# Antibody variants against a Cx9C motif protein

The target is mitochondrial Cx9C motif-containing protein 4 from Hypocreales: MTDQAQSPPKNDVDAKPACHPRACAIQDCLTRNNYNEAKCQDAVKALYECCNAFYERYGDDASTPSCPKPSLLRLKMKQQSEGR

The starting antibody Fv, numbered sequentially along each chain, is: VH: EVQLVQSGAEVKKPGESLKISCKGSGYTFPFYFVGWVRQMPGKGLEWMGDIIPDDTTAYYSEKFKVQVTISADKSISTAYLQWSSLKASDTAMYYCARWELFPDEESQYWGQGTLVTVSS VL: DIVMTQTPLSLSVTPGQPASISCRSSQSASDDFDFSNLHWYLQKPGQSPQLLIYELLNRTEGVPDRFSGSGSGTDFTLKISRVEAEDVGVYYCMQRIVFRLTFGQGTKVEIK

Structure prediction before any mutation:
Amino acid sequence: MTDQAQSPPKNDVDAKPACHPRACAIQDCLTRNNYNEAKCQDAVKALYECCNAFYERYGDDASTPSCPKPSLLRLKMKQQSEGR
Amino acid sequence: EVQLVQSGAEVKKPGESLKISCKGSGYTFPFYFVGWVRQMPGKGLEWMGDIIPDDTTAYYSEKFKVQVTISADKSISTAYLQWSSLKASDTAMYYCARWELFPDEESQYWGQGTLVTVSS
Amino acid sequence: DIVMTQTPLSLSVTPGQPASISCRSSQSASDDFDFSNLHWYLQKPGQSPQLLIYELLNRTEGVPDRFSGSGSGTDFTLKISRVEAEDVGVYYCMQRIVFRLTFGQGTKVEIK
Repeated sequence: MTDQAQSPPKNDVDAKPACHPRACAIQDCLTRNNYNEAKCQDAVKALYECCNAFYERYGDDASTPSCPKPSLLRLKMKQQSEGR
Repeated sequence: EVQLVQSGAEVKKPGESLKISCKGSGYTFPFYFVGWVRQMPGKGLEWMGDIIPDDTTAYYSEKFKVQVTISADKSISTAYLQWSSLKASDTAMYYCARWELFPDEESQYWGQGTLVTVSS
Repeated sequence: DIVMTQTPLSLSVTPGQPASISCRSSQSASDDFDFSNLHWYLQKPGQSPQLLIYELLNRTEGVPDRFSGSGSGTDFTLKISRVEAEDVGVYYCMQRIVFRLTFGQGTKVEIK
């Protein structure tokens, strides 16, 4: 059990567009799981972590089509940390 | 400024093929979804599917999955909606739209619509 | 498959009076909404649709504060506190699950 799901690769922040591989991973997971979102929560978490790292590196005025705006991102990450 | 410009109105007969287009400008076209929405006369909006032009992966509504083909050519910033054999029931207005995973006030861009009329 | 059911399908309102449009989803659009988000669109006569309210509660730029969204679980409401002539059109709820979208049937709002 030591090979836990890694944090999103740091290079996803530098993808073009930033964090796009994490959005693709969500879609791949949904396709494999007959669109059962509950089974894809780790992929969703990985996208939000990538988006958070993107804004930490480039500032809240930056943008990528794969990420919510910073205020919505913070809300979604708070909701995840509160056990939903 | 983001713009989506659709091809002009079409008048066709049942059994004919058709490919209509949606050209995007003012943004990095390959990295945003281009979606297609049907509106039959006097009826509501129906999502048909969308595409990520960069990898040409298309996602279809179950209703339209076998009825149309969605494609894109990122070298000319254009997405397409295509029928191999039109039916009279395909008469409708067809919109393209650019959308993002997380829509907001800055992500609402729609084409002007393409009216397709299919009649005997 | 998500099914979005709007009520009423048609609404005739005296100017200045409130209007309320309900939307029911076959799948929960929870407020933690990992990718089950609910949105409202307005299509004015002769125009392309436009996003009115995104993520349940957020008005897009230029939308007056007489428009508000609410709801949770499977039941959602758009309210117009005082209907004006410019509010005429067809209102749609829309739920998105990642790359899949579904519109409600639409609610036509008219001035009587």

All structures and effects on binding are computed, not measured, and reflect how a structure prediction model judges the interface.

## CDR-L1 and its neighbouring loops

What do light-chain D32V in CDR-L1 and N58F in CDR-L2 do to the starting design?

Predicted affinity rises, and this variant becomes the incumbent. Neither original residue has a steady target contact. V32 now rests against target R84, F58 remains free, and light-chain E55 gains a salt bridge to target K76. These new contacts may explain the gain, but neither mutation can be credited alone.

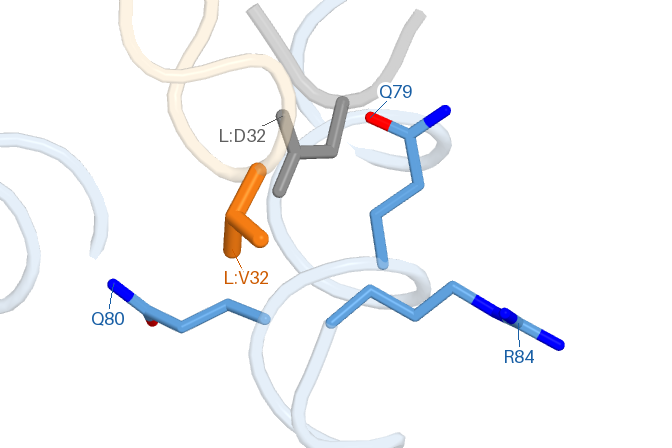
Light-chain D32V near target Q79, Q80 and R84, with the old side chain gray, the new one orange and target residues blue. Dashes in these pictures mark polar contacts in a single prediction; only those that persist from model to model count as bonds in the text.

How does the incumbent respond to light-chain V32L with F99L in CDR-L3?

The modelled interaction gets weaker, so both are dropped. In the incumbent, V32 meets target R84, and F99 covers target H20, A23, C24 and Q27. Leucine may cover that helical surface less well than a ring, although the model cannot place this variant reliably.

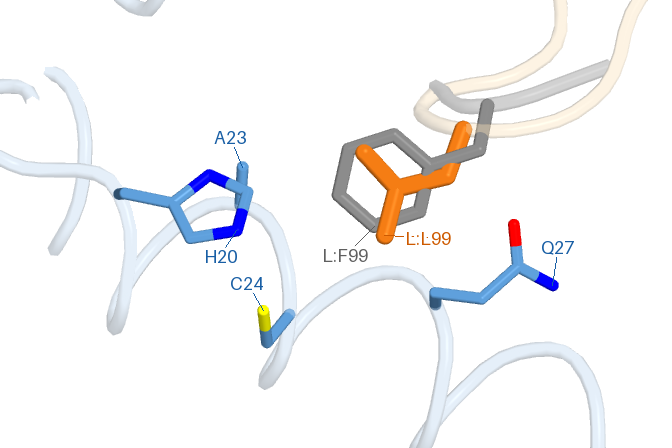
Light-chain F99L with target H20, A23, C24 and Q27.

What follows from light-chain F33N and S36G, both in CDR-L1?

Predicted binding is about the same, and the incumbent stays. F33 lies against target Q41 and V44 and makes a backbone hydrogen bond to Y48, whereas N33 only grazes them. G36 loses a faint contact with target E37. These contacts appear dispensable.

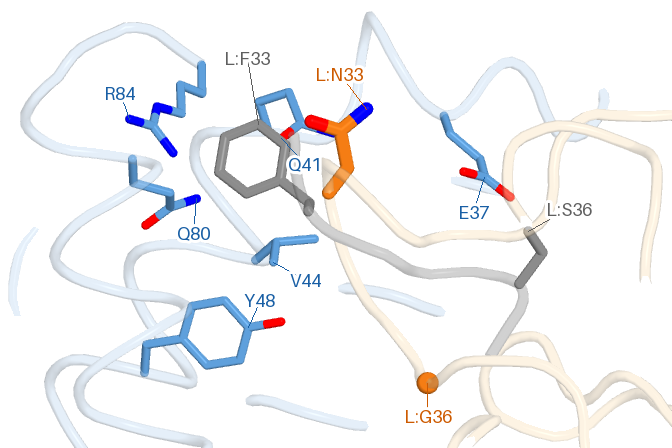
Light-chain F33N and S36G with target E37, Q41, V44 and Y48.

## CDR-H3 and the adjoining light chain

What happens with heavy-chain F102S in CDR-H3 and light-chain F35H in CDR-L1?

This variant is far less likely to bind, by the model, and is discarded. F102 normally nestles among target L47, S66, C67, P68 and K76, while F35 meets target I26, E37 and V44. Polar replacements probably sacrifice hydrophobic packing, though no dependable structure emerges.

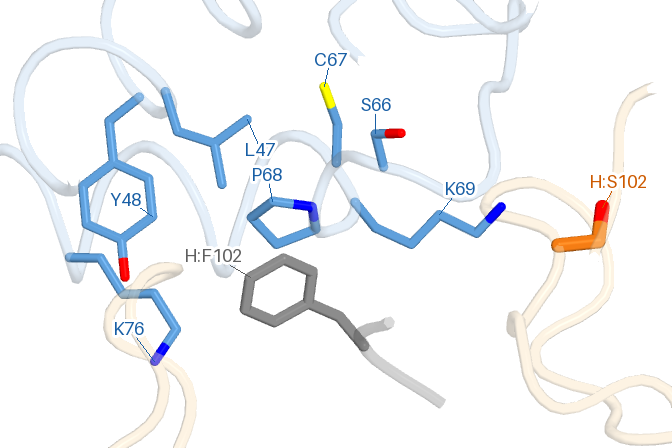
Heavy-chain F102S laid onto the earlier pose, among target L47, S66, C67 and P68.

How do heavy-chain E100G in CDR-H3 and light-chain D34L in CDR-L1 fare?

Predicted affinity rises sharply, and both mutations are carried forward. Glycine gives up most of E100's contact with target P65. L34 trades aspartate's salt bridge to target K76 for packing against E37 and V44, while light-chain F35 leaves V44.

Target K69 gains a salt bridge with heavy-chain E105, plus a hydrogen bond and packing with light-chain Y54. Removing the two carboxylates may let the loops settle better, but their contributions cannot be separated.

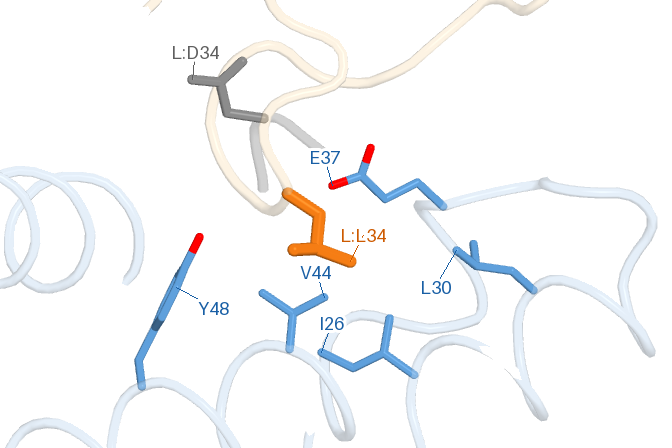
Light-chain D34L near target I26, E37 and V44, with the old binder laid onto the new pose.

What is the effect of light-chain Y54E in the framework and V98Q in CDR-L3?

The pair is predicted to weaken binding greatly and is rejected. The mutations remove the tyrosine that holds target K69 and put a polar amide where valine meets target A23, I26 and Q27. Either could be costly, but the variant's placement is too uncertain to tell.

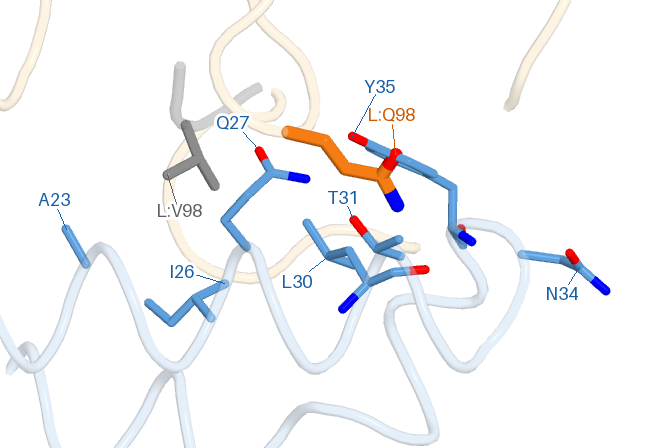
Light-chain V98Q laid onto the earlier pose, near target A23, I26 and Q27.

What about light-chain S30H and F33Y in CDR-L1?

Predicted affinity is essentially unchanged, so neither is kept. H30 loses serine's glancing contact with target E37. The incumbent's F33 lies against target Q80 and R84 and makes a backbone hydrogen bond to Y48, while Y33 merely brushes Y48 and Q79. Position 33 again looks tolerant.

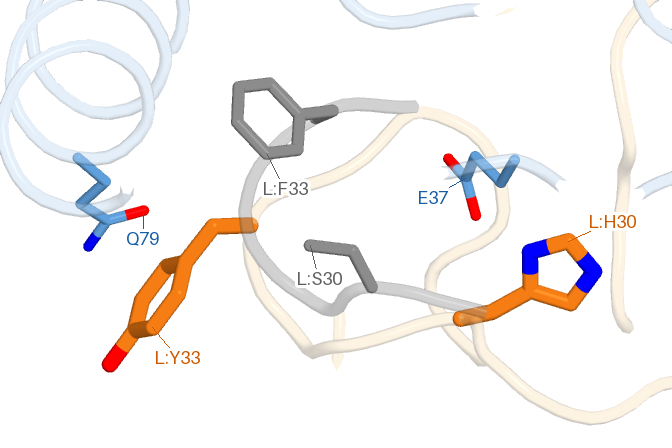
Light-chain F33Y and S30H near target E37 and Q79, with the old binder laid onto the new pose.

## CDR-L3 and the facing helix

How does light-chain F33R combine with light-chain F99G?

The modelled interaction gets much weaker, and the incumbent stands. R33 only skims target E37 and K76, and G99 abandons the target's H20–Q27 patch. The antibody shifts, and heavy-chain F31, Y32 and I52 lose target K16, S63 and H20, respectively. Given the tolerance at position 33, the missing F99 ring is the likelier cause.

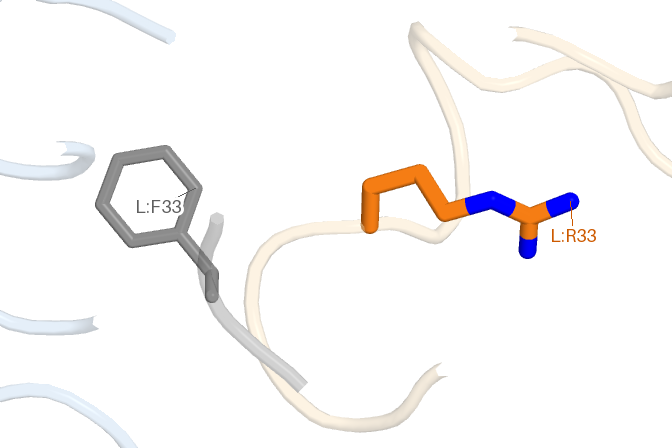
Light-chain F33R, with the old binder laid onto the new pose.

What if CDR-L3 takes light-chain V98L and F99D?

Predicted affinity falls steeply, and both are dropped. Position 98 moves from target A23, I26 and Q27 to Q27, L30 and Y35. D99 leaves the helix to hydrogen-bond with target Y35. The antibody shifts and loses the same heavy-chain contacts, suggesting that F99 helps set its orientation.

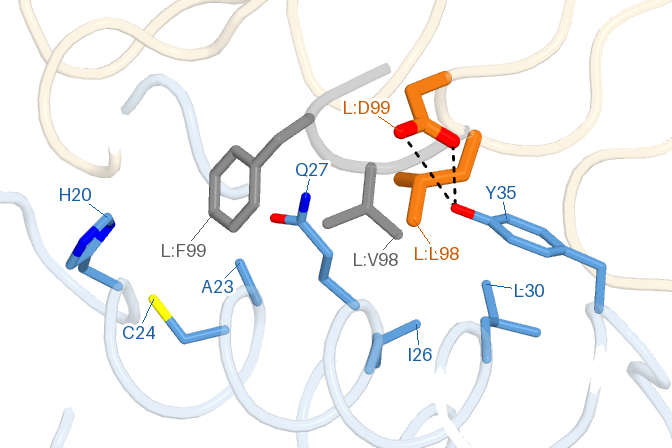
Light-chain V98L and F99D with target H20, A23, Q27, L30 and Y35.

Where do heavy-chain F102V and light-chain F99G lead?

The model finds binding far less likely, so the incumbent remains. F102 spans target L47, Y48 and S66–P68, and F99 covers the H20–Q27 patch. Valine and glycine presumably cannot fill those spaces, and the model settles on no reliable arrangement.

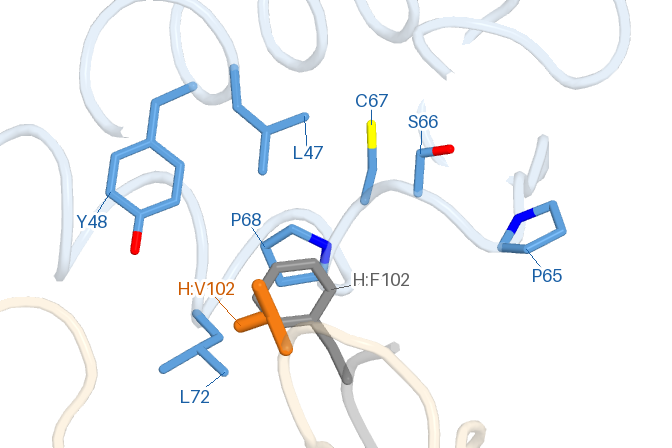
Heavy-chain F102V with target L47, Y48, S66, C67 and P68.

## The heavy-chain loops and the light-chain rim

What comes of heavy-chain Y59T in CDR-H2 and L101F in CDR-H3?

Predicted binding is much weaker, and neither is retained. T59 loses tyrosine's faint contacts with target H20 and C24. F101 keeps leucine's backbone hydrogen bond to target P65 and adds packing against A23, L47 and S66. However, heavy-chain Y32 releases target S63, and light-chain Y54 releases K69. The larger ring may disturb the surrounding fit.

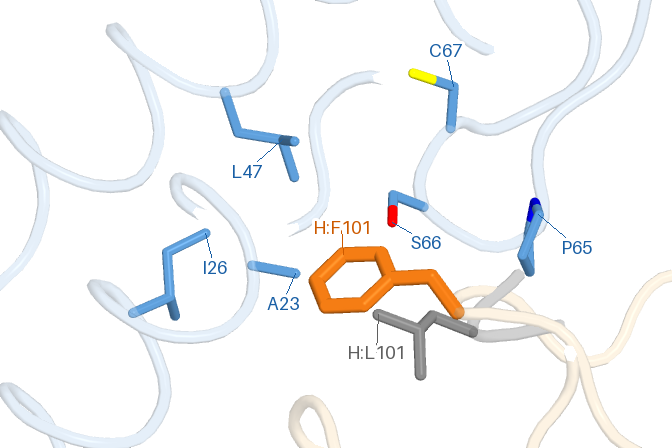
Heavy-chain L101F with target A23, L47, P65 and S66.

How does heavy-chain F29S in CDR-H1 fare alongside light-chain F33R?

The modelled interaction gets stronger, making this variant the incumbent. Neither residue at position 29 steadily contacts the target. R33 gives up phenylalanine's contacts with target Y48, Q80 and R84 and sits near R84's like charge. The contacts do not explain the gain, though it supports blaming F99G for the earlier result with F33R.

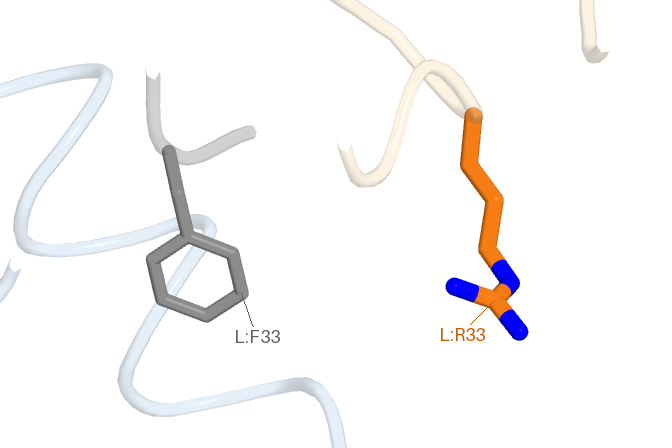
Light-chain F33R, with the previous binder overlaid on the new pose.

What do heavy-chain F33S in CDR-H1 and light-chain I97F in CDR-L3 do?

Predicted affinity drops a long way, and the pair is discarded. S33 loses the ring's contact with target P65, while F97 keeps target Y35 and adds E37. Heavy-chain L101 loses its backbone bond to P65, and light-chain Y54 lets go of target K69. Aromatic rings suit proline surfaces, so uncovering P65 plausibly contributes.

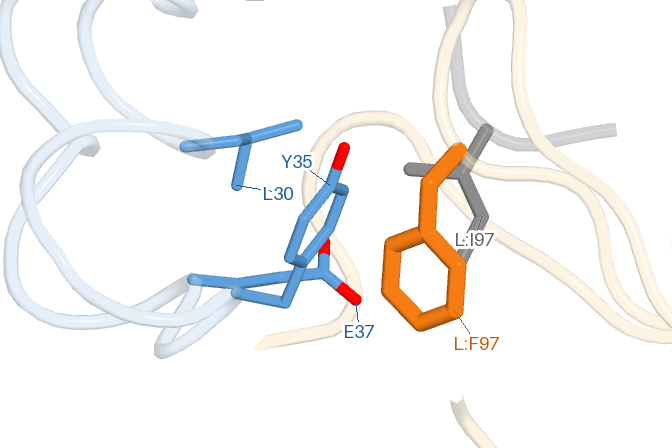
Light-chain I97F with target L30, Y35 and E37.

What results from light-chain A29P and D31R in CDR-L1?

This variant is much less likely to bind, by the model, and is set aside. Neither position has a steady target contact before or after. Yet the antibody shifts, separating heavy-chain F33 from target P65 and heavy-chain F102 from target K76, and breaking light-chain Y54's hydrogen bond to K69. Proline's rigidity or the charge reversal may reshape the loop.

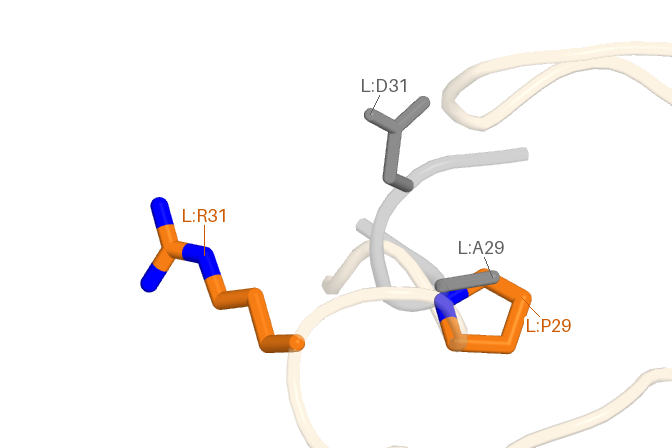
Light-chain D31R and A29P, with the old binder laid onto the new pose.

## Around the target's S63–K69 loop

How do heavy-chain D104S in CDR-H3 and light-chain Y54V compare with the incumbent?

They are predicted to weaken binding severely and are not kept. Position 104 only grazes target K69 either way. Valine, however, lacks tyrosine's reach and hydroxyl, and loses both the packing and the hydrogen bond with K69. That makes Y54V the likelier cause.

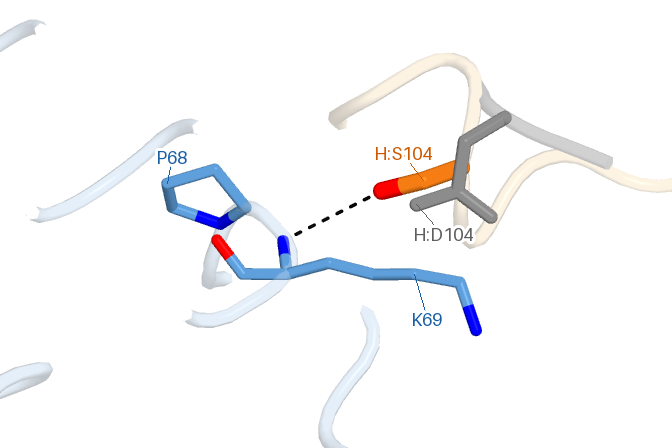
Heavy-chain D104S with target P68 and K69.

What happens with heavy-chain F33W in CDR-H1 and E105Q in CDR-H3?

Predicted affinity falls, and the incumbent holds. W33 still covers target P65, but neutral Q105 loses the salt bridge to target K69. Heavy-chain E106 takes over that bridge while light-chain Y54 disengages, so a substitute charge pair seems insufficient.

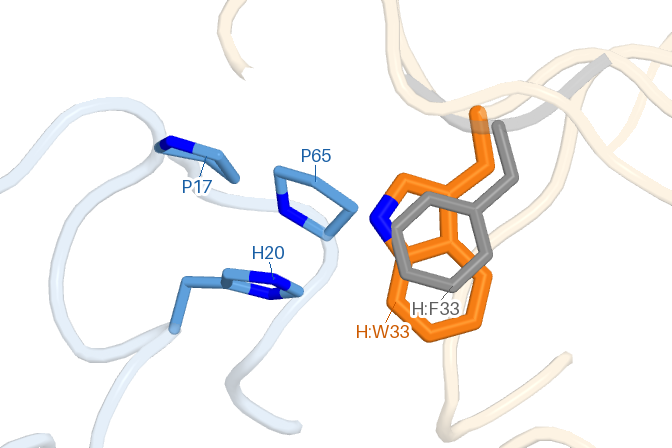
Heavy-chain F33W with target P17, H20 and P65.

What does heavy-chain L101F do when paired with light-chain S30E in CDR-L1?

The modelled interaction gets far weaker, and both are dropped. F101 keeps target P65 and S66 and reaches A23, which light-chain F99 loses. E30 forfeits serine's slight contact with target E37. Crowding by the new ring would fit both L101F variants, although neither isolates it.

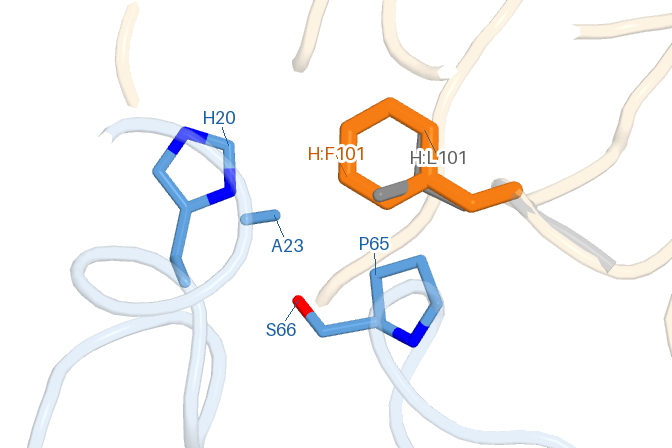
Heavy-chain L101F with target H20, A23, P65 and S66.

How do heavy-chain F31Y in CDR-H1 and F102I in CDR-H3 fare?

Predicted affinity falls sharply, and neither is adopted. Position 31 only brushes the target around P65 in either form. Of F102's broad contacts, I102 retains just target P68, and light-chain Y54 stops packing against target K69. Hydrophobicity without the ring's reach appears inadequate.

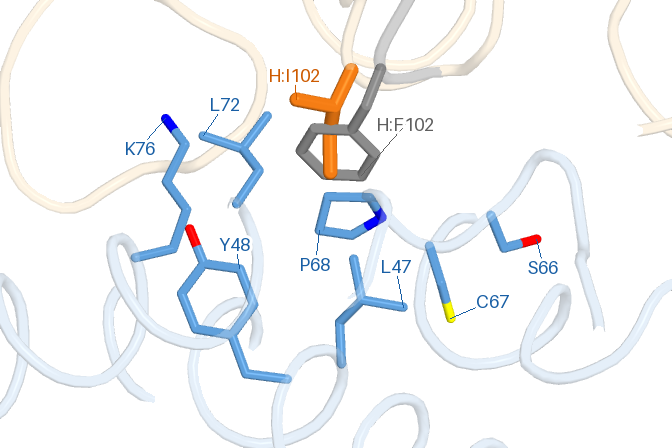
Heavy-chain F102I with target L47, Y48, P68 and K76.

## The whole interface

The best design carries heavy-chain F29S and E100G with light-chain D32V, F33R, D34L and N58F. By the model, it is far more likely to bind than the start, and its interface is predicted with confidence.

Its sequence is: VH: EVQLVQSGAEVKKPGESLKISCKGSGYTSPFYFVGWVRQMPGKGLEWMGDIIPDDTTAYYSEKFKVQVTISADKSISTAYLQWSSLKASDTAMYYCARWGLFPDEESQYWGQGTLVTVSS VL: DIVMTQTPLSLSVTPGQPASISCRSSQSASDVRLFSNLHWYLQKPGQSPQLLIYELLFRTEGVPDRFSGSGSGTDFTLKISRVEAEDVGVYYCMQRIVFRLTFGQGTKVEIK

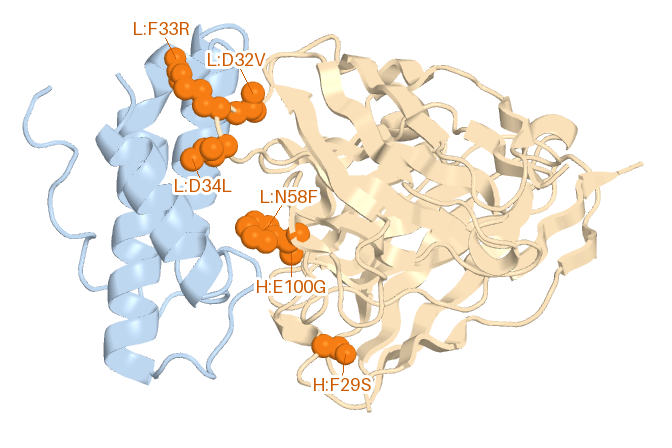
The final complex, with the target pale blue, the binder pale orange and side chains that differ from the start as orange spheres.

The predictions favor two phenylalanine anchors: heavy-chain F102 against target L47, Y48, S66–P68 and K76, and light-chain F99 against target H20, A23, C24 and Q27. Nearby, the aliphatic light-chain I97 and V98 suit target Y35 and I26.

Along the target's loop, they favor an aromatic at heavy-chain 33 over P65, leucine at heavy-chain 101 with its backbone bonded to P65, and heavy-chain Y32 hydrogen-bonded to S63. Target K69 is best met by both an acid, heavy-chain E105, and a tyrosine, light-chain Y54. Light-chain E55 pairs with target K76, and light-chain F58 rests on target L75.

The favored designs also shed the acids at heavy-chain 100 and light-chain 32 and 34, while light-chain 33 accepts varied side chains. Since the mutations come in pairs, these individual preferences remain inferences. The predictions argue against shrinking either anchor, enlarging heavy-chain 101, or making changes that pull light-chain Y54 away from target K69.